The target is a DUF1488 family protein from Alphaproteobacteria.

Target sequence: MDEFYFSVNIDANRTLCLAPLTDRRLAMAGQELADTSGYFLFEQHGEGDFAKVEILAHVVSEDAVSRLRSQFNMS

Starting minibinder sequence: NPPPVTLPIPLVIVNSPDGEPPKEPPIPVELYASVPAEDATVDAFTAKMMSVVNMLLKGLVKSPKLRKKLAKKYKKEIKKKVKKQLQ

Predicted starting complex, target first:
Amino acid sequence: MDEFYFSVNIDANRTLCLAPLTDRRLAMAGQELADTSGYFLFEQHGEGDFAKVEILAHVVSEDAVSRLRSQFNMS
Amino acid sequence: NPPPVTLPIPLVIVNSPDGEPPKEPPIPVELYASVPAEDATVDAFTAKMMSVVNMLLKGLVKSPKLRKKLAKKYKKEIKKKVKKQLQ
């Protein structure tokens, strides 16, 4: 699977994202993580490069990534 | 100020009732929640993680009745695991 950013809007100000964590996303989360590899489910609150990020889950298997993307109709 | 407390909680999400074989493979995830240190209680972590669980179930489970049953199950499991980690 290509490394892409998959997303869907939850409401006007929140976007649910399934993607790897970049350094910027990690910085905007302010959360300490032991393992930052693979795909994460996270919310972006607001818009722009400095939108707050809240990490919700680590998704370690490619099968789980594919299923979550499909079930949430992420693009 | 002390930094927020972050907990990881492993959970395996299925879209079938207890006692029935799952129709689709289970989805293992590791949930994360960060709570300010002064508010880092079992209930605070559980509530934040249940917000995530309910969002996941809304996408994965079509039946509102099943969604509600699964949410109750996972809330109990999460609360137990959070309590153990905070001991």

All structures and outcomes described here are a computational model's predictions, plausible but not confirmed by experiment.

## Variant 1: positions 24 and 56

Changing the binder's glutamate 24 to lysine and leucine 56 to methionine left the modelled interface about the same, so the starting design remained the baseline. Lys24 still lay against the target's Arg67 but could not form glutamate's salt bridge. Met56 only grazed the target's Leu41, Ala57, Leu68 and Phe72, whereas leucine had rested against Phe72.

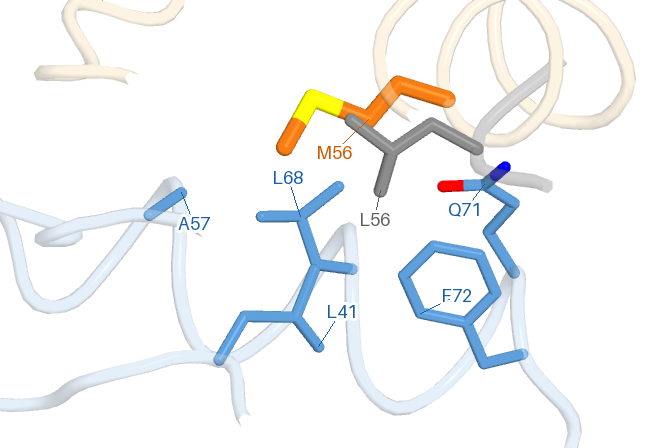
Leucine 56 to methionine is shown near the target's Leu41, Ala57, Leu68 and Phe72, with the old side chain gray, the new one orange and target residues blue. The close-ups each come from a single predicted structure, whose polar contacts are dashed; a bond that most other predictions lack is treated as absent in the text.

## Variant 2: positions 27 and 29

With isoleucine 27 to tyrosine and valine 29 to glutamine, the modelled interface deteriorated sharply. Residue 27 kept the target's Arg67 but traded Leu68 for Ala64, and the binder's Pro25 lost its backbone hydrogen bond to that arginine. Gln29, like valine, made little contact. Removing two beta-branched residues, which suit strands, may have unsettled the binder's second strand.

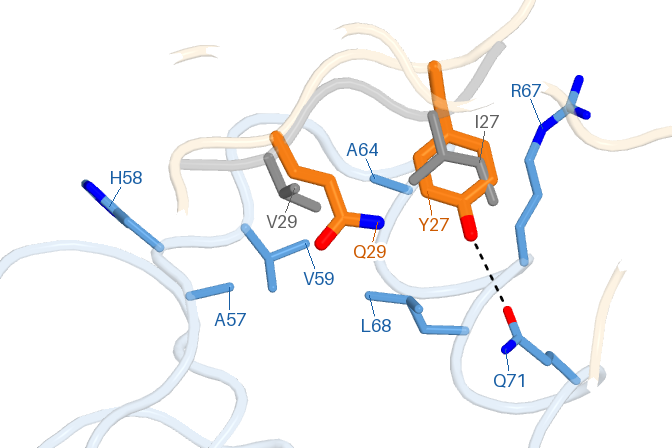
Isoleucine 27 to tyrosine and valine 29 to glutamine appear with the target's His58, Ala64, Arg67 and Leu68.

## Variant 3: positions 30 and 60

Glutamate 30 to glutamine and leucine 60 to lysine were expected to make little difference and were not kept. Residue 30 still bonded to the target's His58 through its backbone, which needs no particular charge. Lys60 stayed against the target's Gln71 but lost Leu68 and brought a positive charge near Arg67, at no evident net cost.

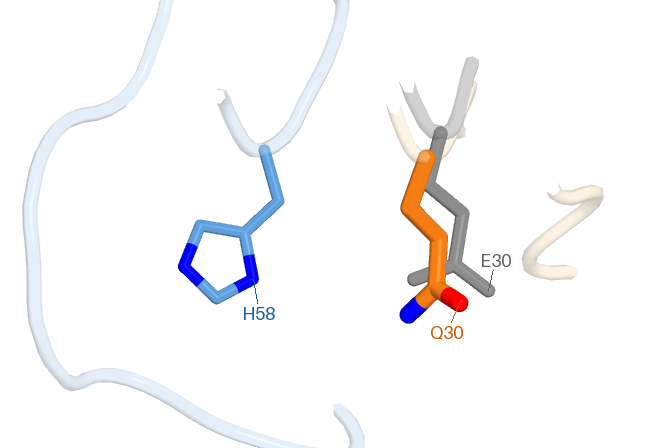
Glutamate 30 to glutamine is shown beside the target's His58.

## Variant 4: positions 24, 27, 31 and 60

This variant combined glutamate 24 to lysine, isoleucine 27 to leucine, leucine 31 to tryptophan and leucine 60 to isoleucine, and the modelled interface deteriorated. Trp31 gained packing against the target's Leu41 and Ala57, and Leu27 kept isoleucine's partners. However, Lys24 faced the target's Arg67 with a like charge, and Ile60 lost the target's Leu68. Lys24 had been tolerated in variant 1, so it probably was not the sole cause.

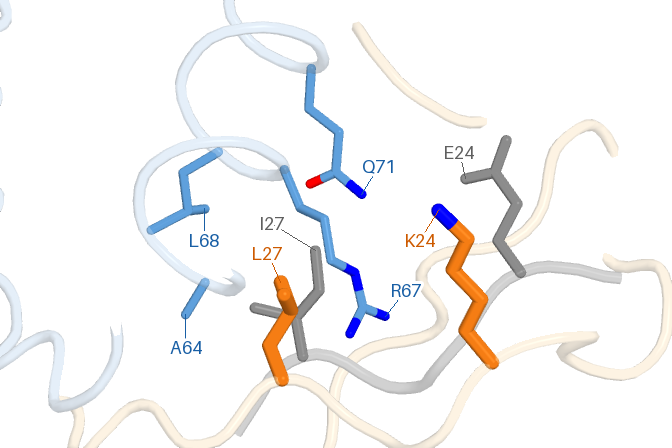
Isoleucine 27 to leucine and glutamate 24 to lysine appear with the target's Ala64, Arg67, Leu68 and Gln71.

## Variant 5: positions 24, 27 and 32

Glutamate 24 to phenylalanine, isoleucine 27 to valine and tyrosine 32 to histidine were together expected to hurt. Phe24 gave up the salt bridge, and the shorter Val27 touched the target's Ala64 instead of Arg67 and Leu68. His32 lost the target's Leu33, while the binder's Ser34 lost its hydrogen bond to the target's Gln31. Any of these losses could have contributed.

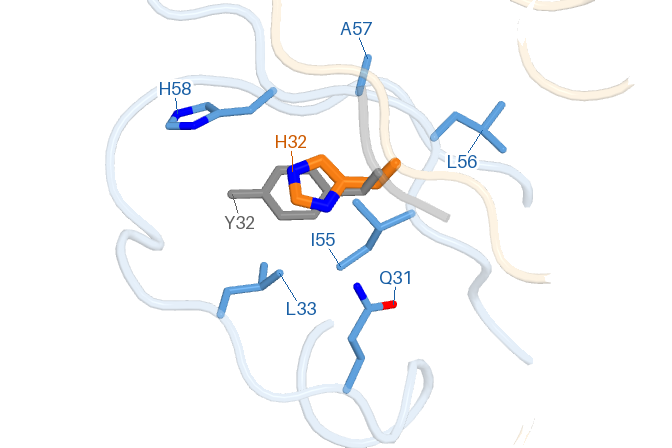
Tyrosine 32 to histidine is shown among the target's Gln31, Leu33, Ile55, Leu56 and Ala57.

## Variant 6: positions 27 and 32

The substitutions were isoleucine 27 to tyrosine and tyrosine 32 to leucine, and the modelled interface deteriorated. Tyr27 added the target's Ala64 to its partners, and Leu32 exchanged the target's Ile55 for Phe40. These contacts did not explain the decline, although Tyr27 had also featured in variant 2.

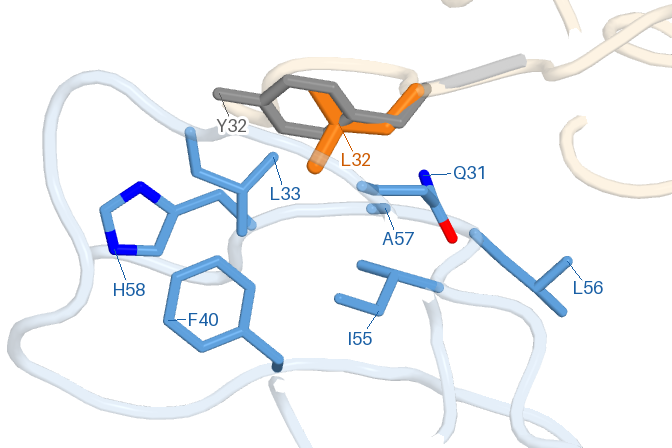
Tyrosine 32 to leucine appears with the target's Leu33, Phe40, Ile55 and Ala57.

## Variant 7: positions 28 and 32

With proline 28 to aspartate and tyrosine 32 to isoleucine, the modelled interface improved, and this variant became the baseline. Proline had only brushed the target's Ala64, whereas aspartate hydrogen-bonded to its Ser61. Ile32 kept the backbone bond to the target's Leu56 and the packing against Leu33, Ile55 and Ala57, adding Phe40 and His58. A branched aliphatic side chain plausibly suited this largely hydrophobic patch, though either substitution could have supplied the gain.

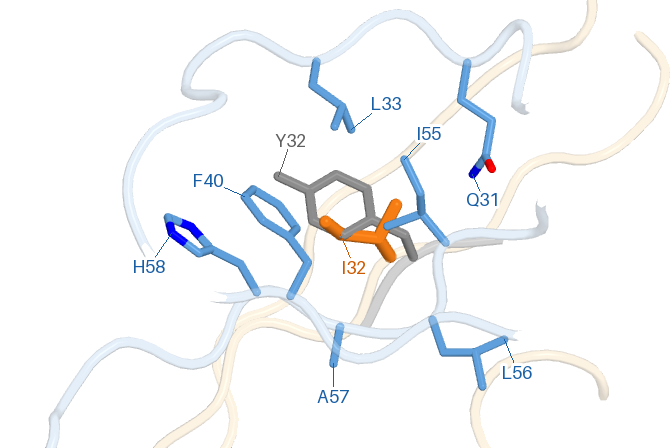
Tyrosine 32 to isoleucine is shown among the target's Leu33, Phe40, Ile55, Ala57 and His58.

## Variant 8: positions 24, 31 and 48

Glutamate 24 to histidine, leucine 31 to lysine and lysine 48 to leucine were expected to hurt severely. The binder could not be placed reliably, so its new contacts were unknown. In the baseline, Glu24 and Lys48 had formed salt bridges with the target's Arg67 and Glu54, respectively, and removing both may have been too costly.

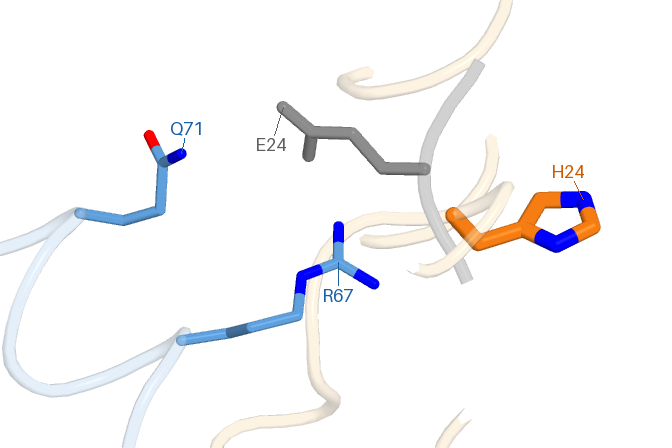
Glutamate 24 to histidine is laid onto the baseline's pose beside the target's Arg67 and Gln71.

## Variant 9: positions 16 and 82

Serine 16 to valine and valine 82 to isoleucine left the modelled interface essentially level, and the baseline stood. Neither position, one in a loop and one in the second helix, touched the target consistently before or after. The binder's Ile27 picked up the target's Leu68 without evident benefit.

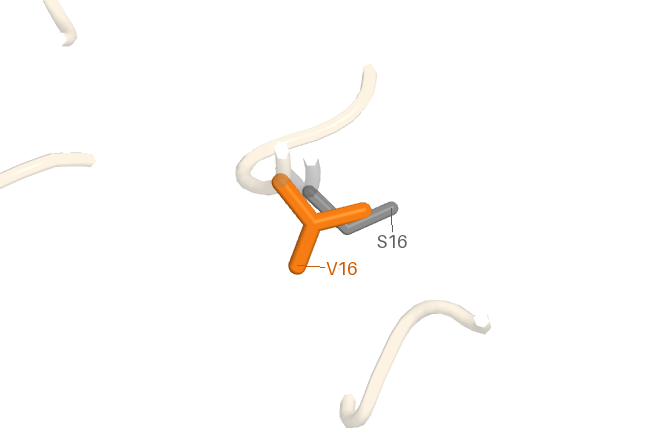
Serine 16 to valine is shown with no target residue close enough to draw.

## Variant 10: positions 26, 27 and 56

After proline 26 to phenylalanine, isoleucine 27 to leucine and leucine 56 to arginine, the modelled interface deteriorated. Phe26 remained peripheral, and residue 27 shifted from the target's Arg67 to Val60. Arg56 kept the target's Phe72, adding Leu68 and a hydrogen bond to Gln71. The binder's Glu24 and Pro25 both lost their bonds to the target's Arg67, which a new salt bridge from the binder's Asp28 perhaps could not offset.

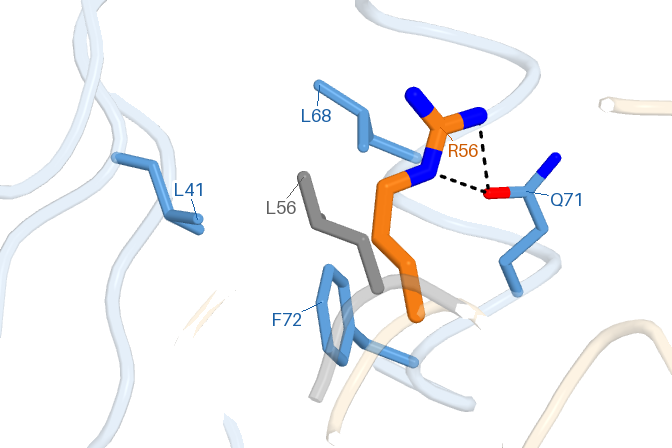
Leucine 56 to arginine appears with the target's Leu41, Leu68, Gln71 and Phe72.

## Variant 11: positions 32 and 34

Isoleucine 32 to leucine and serine 34 to alanine were expected neither to help nor to hurt, and were not carried forward. Leu32 reproduced isoleucine's contacts, suggesting that Tyr27 had been the likelier liability in variant 6. Ala34 still lay against the target's Gln31, so serine's hydrogen bond there seemed dispensable.

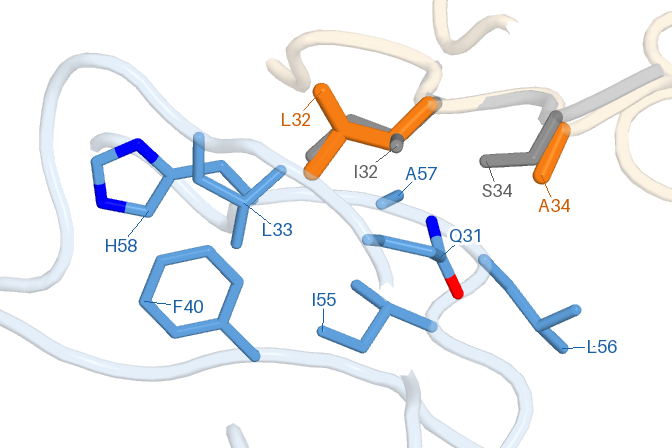
Isoleucine 32 to leucine and serine 34 to alanine are shown with the target's Gln31, Leu33, Phe40 and Ile55.

## Variant 12: positions 58, 60 and 63

Lysine 58 to aspartate, leucine 60 to phenylalanine and serine 63 to asparagine were expected to help, and all three entered the baseline. Only residue 60 steadily touched the target, moving from its Gln71 to its Arg67, where an aromatic ring could interact favorably with the positive charge. The binder's Ile27 and Leu56 both gained the target's Leu68, and its Asp28 formed a backbone bond with the target's Val60, although the bond from its Pro25 was lost. The gain could not be assigned to one substitution.

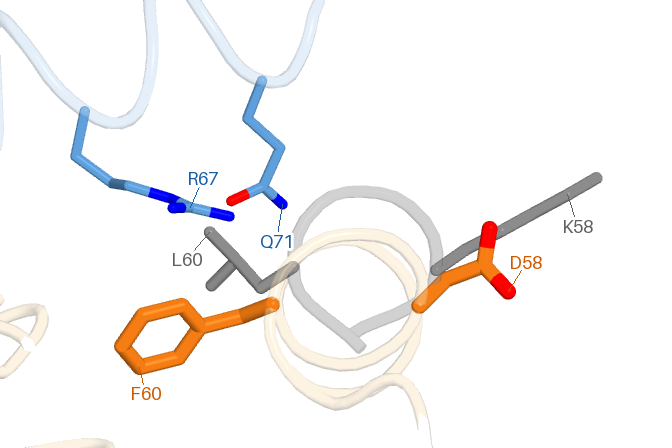
Leucine 60 to phenylalanine and lysine 58 to aspartate appear with the target's Arg67 and Gln71.

## Variant 13: positions 32 and 55

Isoleucine 32 to glutamine came with methionine 55 to tyrosine, and the modelled interface deteriorated greatly. Gln32 kept its backbone bond but lost the target's Phe40, while Tyr55 kept the target's Phe72 and added Leu16. Hydrogen bonds to the target's Gln31 and Gln71 disappeared. A polar amide may have suited the hydrophobic patch poorly, or the bulkier tyrosine may have shifted the binder's first helix.

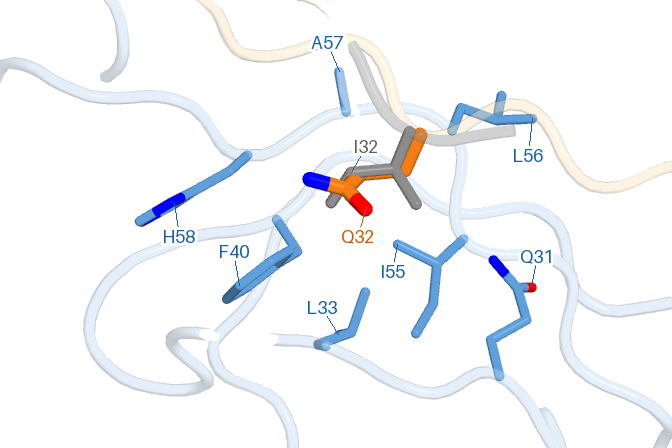
Isoleucine 32 to glutamine is shown among the target's Leu33, Phe40, Ile55 and Ala57.

## Variant 14: positions 28 and 30

Changing aspartate 28 to glutamate and glutamate 30 to proline was expected to hurt badly. Glu28 merely skimmed the target's Ala64, losing aspartate's bonds to the target's Val60 and Ser61, which suggested that length mattered even with charge preserved. Pro30 retained a backbone bond to the target's His58, but proline lacks an amide hydrogen and may have strained the strand pairing.

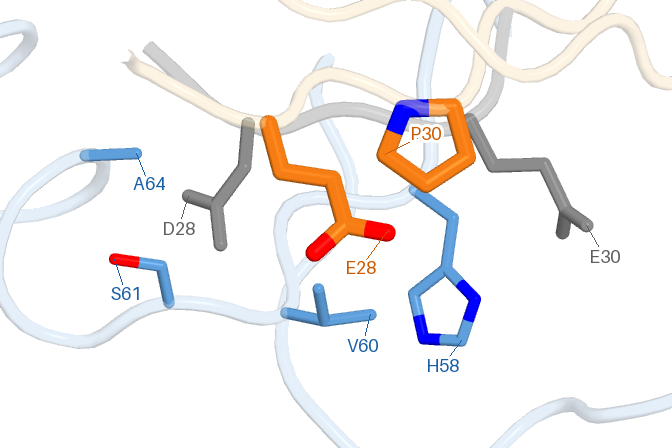
Glutamate 30 to proline and aspartate 28 to glutamate appear with the target's His58, Val60, Ser61 and Ala64.

## Variant 15: positions 16 and 49

With serine 16 to valine and methionine 49 to alanine, the modelled interface improved, giving a new baseline. Neither position made lasting target contact, and the binder's Ile32 simply traded the target's Phe40 for Leu56, leaving the gain unexplained. Val16 had appeared in the neutral variant 9, which hinted at a role for Ala49, but the baselines differed.

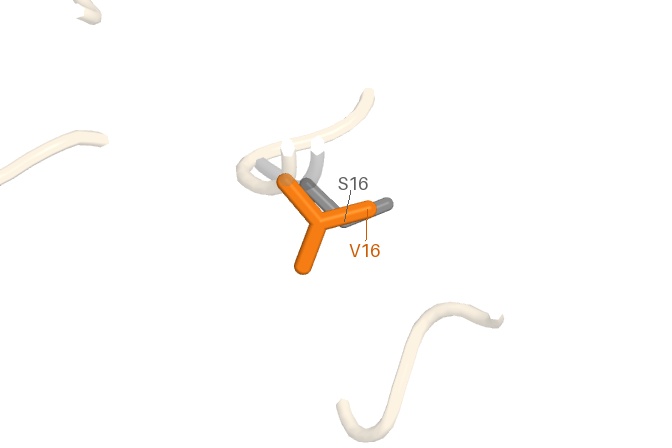
Serine 16 to valine appears without any target residue in drawing range.

## Variant 16: positions 8 and 64

Proline 8 to isoleucine and proline 64 to glutamate made no appreciable difference to the modelled interface and were set aside. Ile8 came into light contact with the target's Leu33, while residue 64 still had no steady partner. The binder's Glu30 added a hydrogen bond to the target's His58, and its Ile32 regained the target's Phe40 and His58, without a matching benefit.

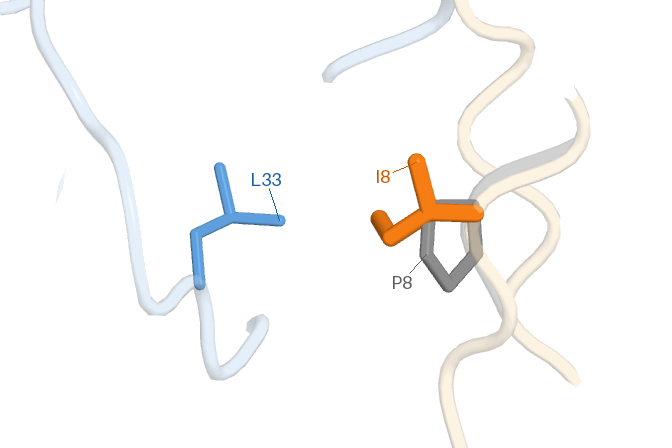
Proline 8 to isoleucine is shown near the target's Leu33.

## Variant 17: positions 8, 43 and 64

When aspartate 43 to glutamate joined proline 8 to isoleucine and proline 64 to glutamate, the modelled interface held steady, as did the baseline. Contacts resembled those of variant 16, except that the binder's Ile32 stopped packing against the target's Leu56. Neither acid at position 43 engaged the target consistently, which probably explained why the added length mattered little.

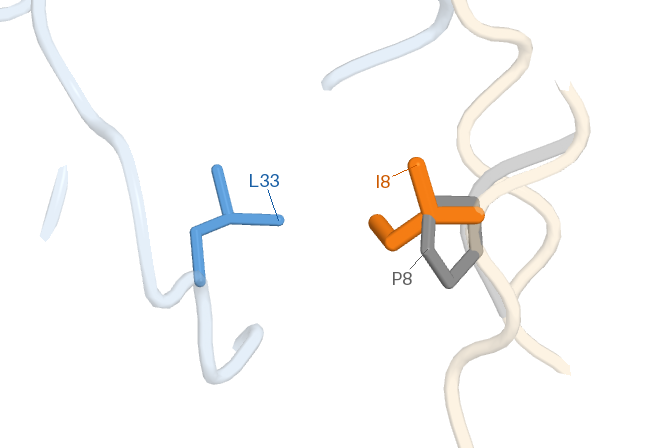
Proline 8 to isoleucine appears beside the target's Leu33.

## Variant 18: positions 8, 43, 54 and 82

Proline 8 to isoleucine, aspartate 43 to glutamate, asparagine 54 to aspartate and valine 82 to isoleucine were together expected to help, and were kept. Ile8 grazed the target's Leu33, and the others had no steady target partner. The binder's Asp28 added packing and a bond to the backbone of the target's Ser61, and its Glu30 gained a bond to the target's His58, suggesting an indirect effect. Only Asp54 had not appeared in a neutral variant, but it was never tested alone.

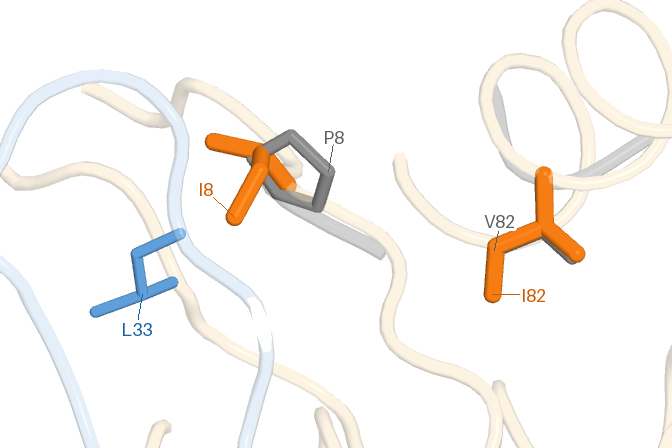
Proline 8 to isoleucine and valine 82 to isoleucine are shown with the target's Leu33.

## The resulting design and what the predictions favor

Variant 18 was the best design overall, with a confidently modelled interface that had improved greatly over the start. It carried the substitutions of variants 7, 12, 15 and 18.

Final sequence: NPPPVTLIIPLVIVNVPDGEPPKEPPIDVELIASVPAEDATVEAFTAKAMSVVDMLLDGFVKNPKLRKKLAKKYKKEIKKKIKKQLQ

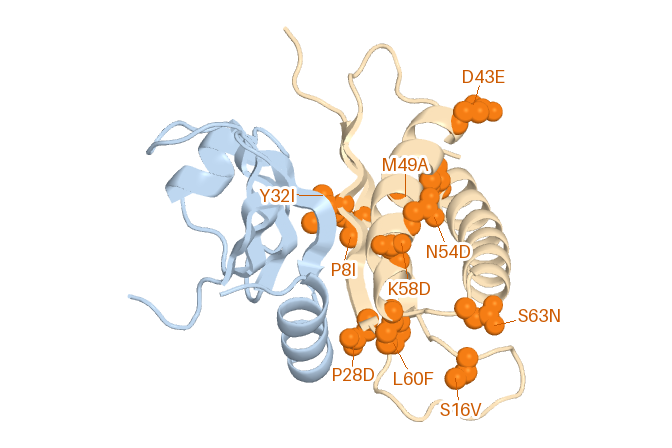
The whole final complex is shown with the target pale blue, the binder pale orange and side chains that differ from the start as orange spheres.

The predictions favored a binder strand whose residues 28, 30 and 32 paired, backbone to backbone, with the target's Val60, His58 and Leu56. Along it, they favored isoleucine at 27 against the target's Arg67 and Leu68, a short aspartate at 28 for the target's Ser61, and isoleucine or leucine at 32 for the target's Leu33, Phe40, Ile55 and Ala57.

The binder's first helix supplied a hydrophobic face, with Val52, Met55 and Leu56 covering the target's Leu56, Leu16, Leu68 and Phe72. The favored design also met the target's Arg67 with an aromatic ring at 60 and an acid at 24, and the target's Glu54 with lysine at 48.

The predictions argued against replacing the binder's Ile27, lengthening its Asp28, putting proline at 30 or a polar histidine or glutamine at 32, and removing both salt bridges at once. Each caution was inferred from substitutions made in combination. Added contacts did not reliably bring a predicted gain, while some changes away from the interface did.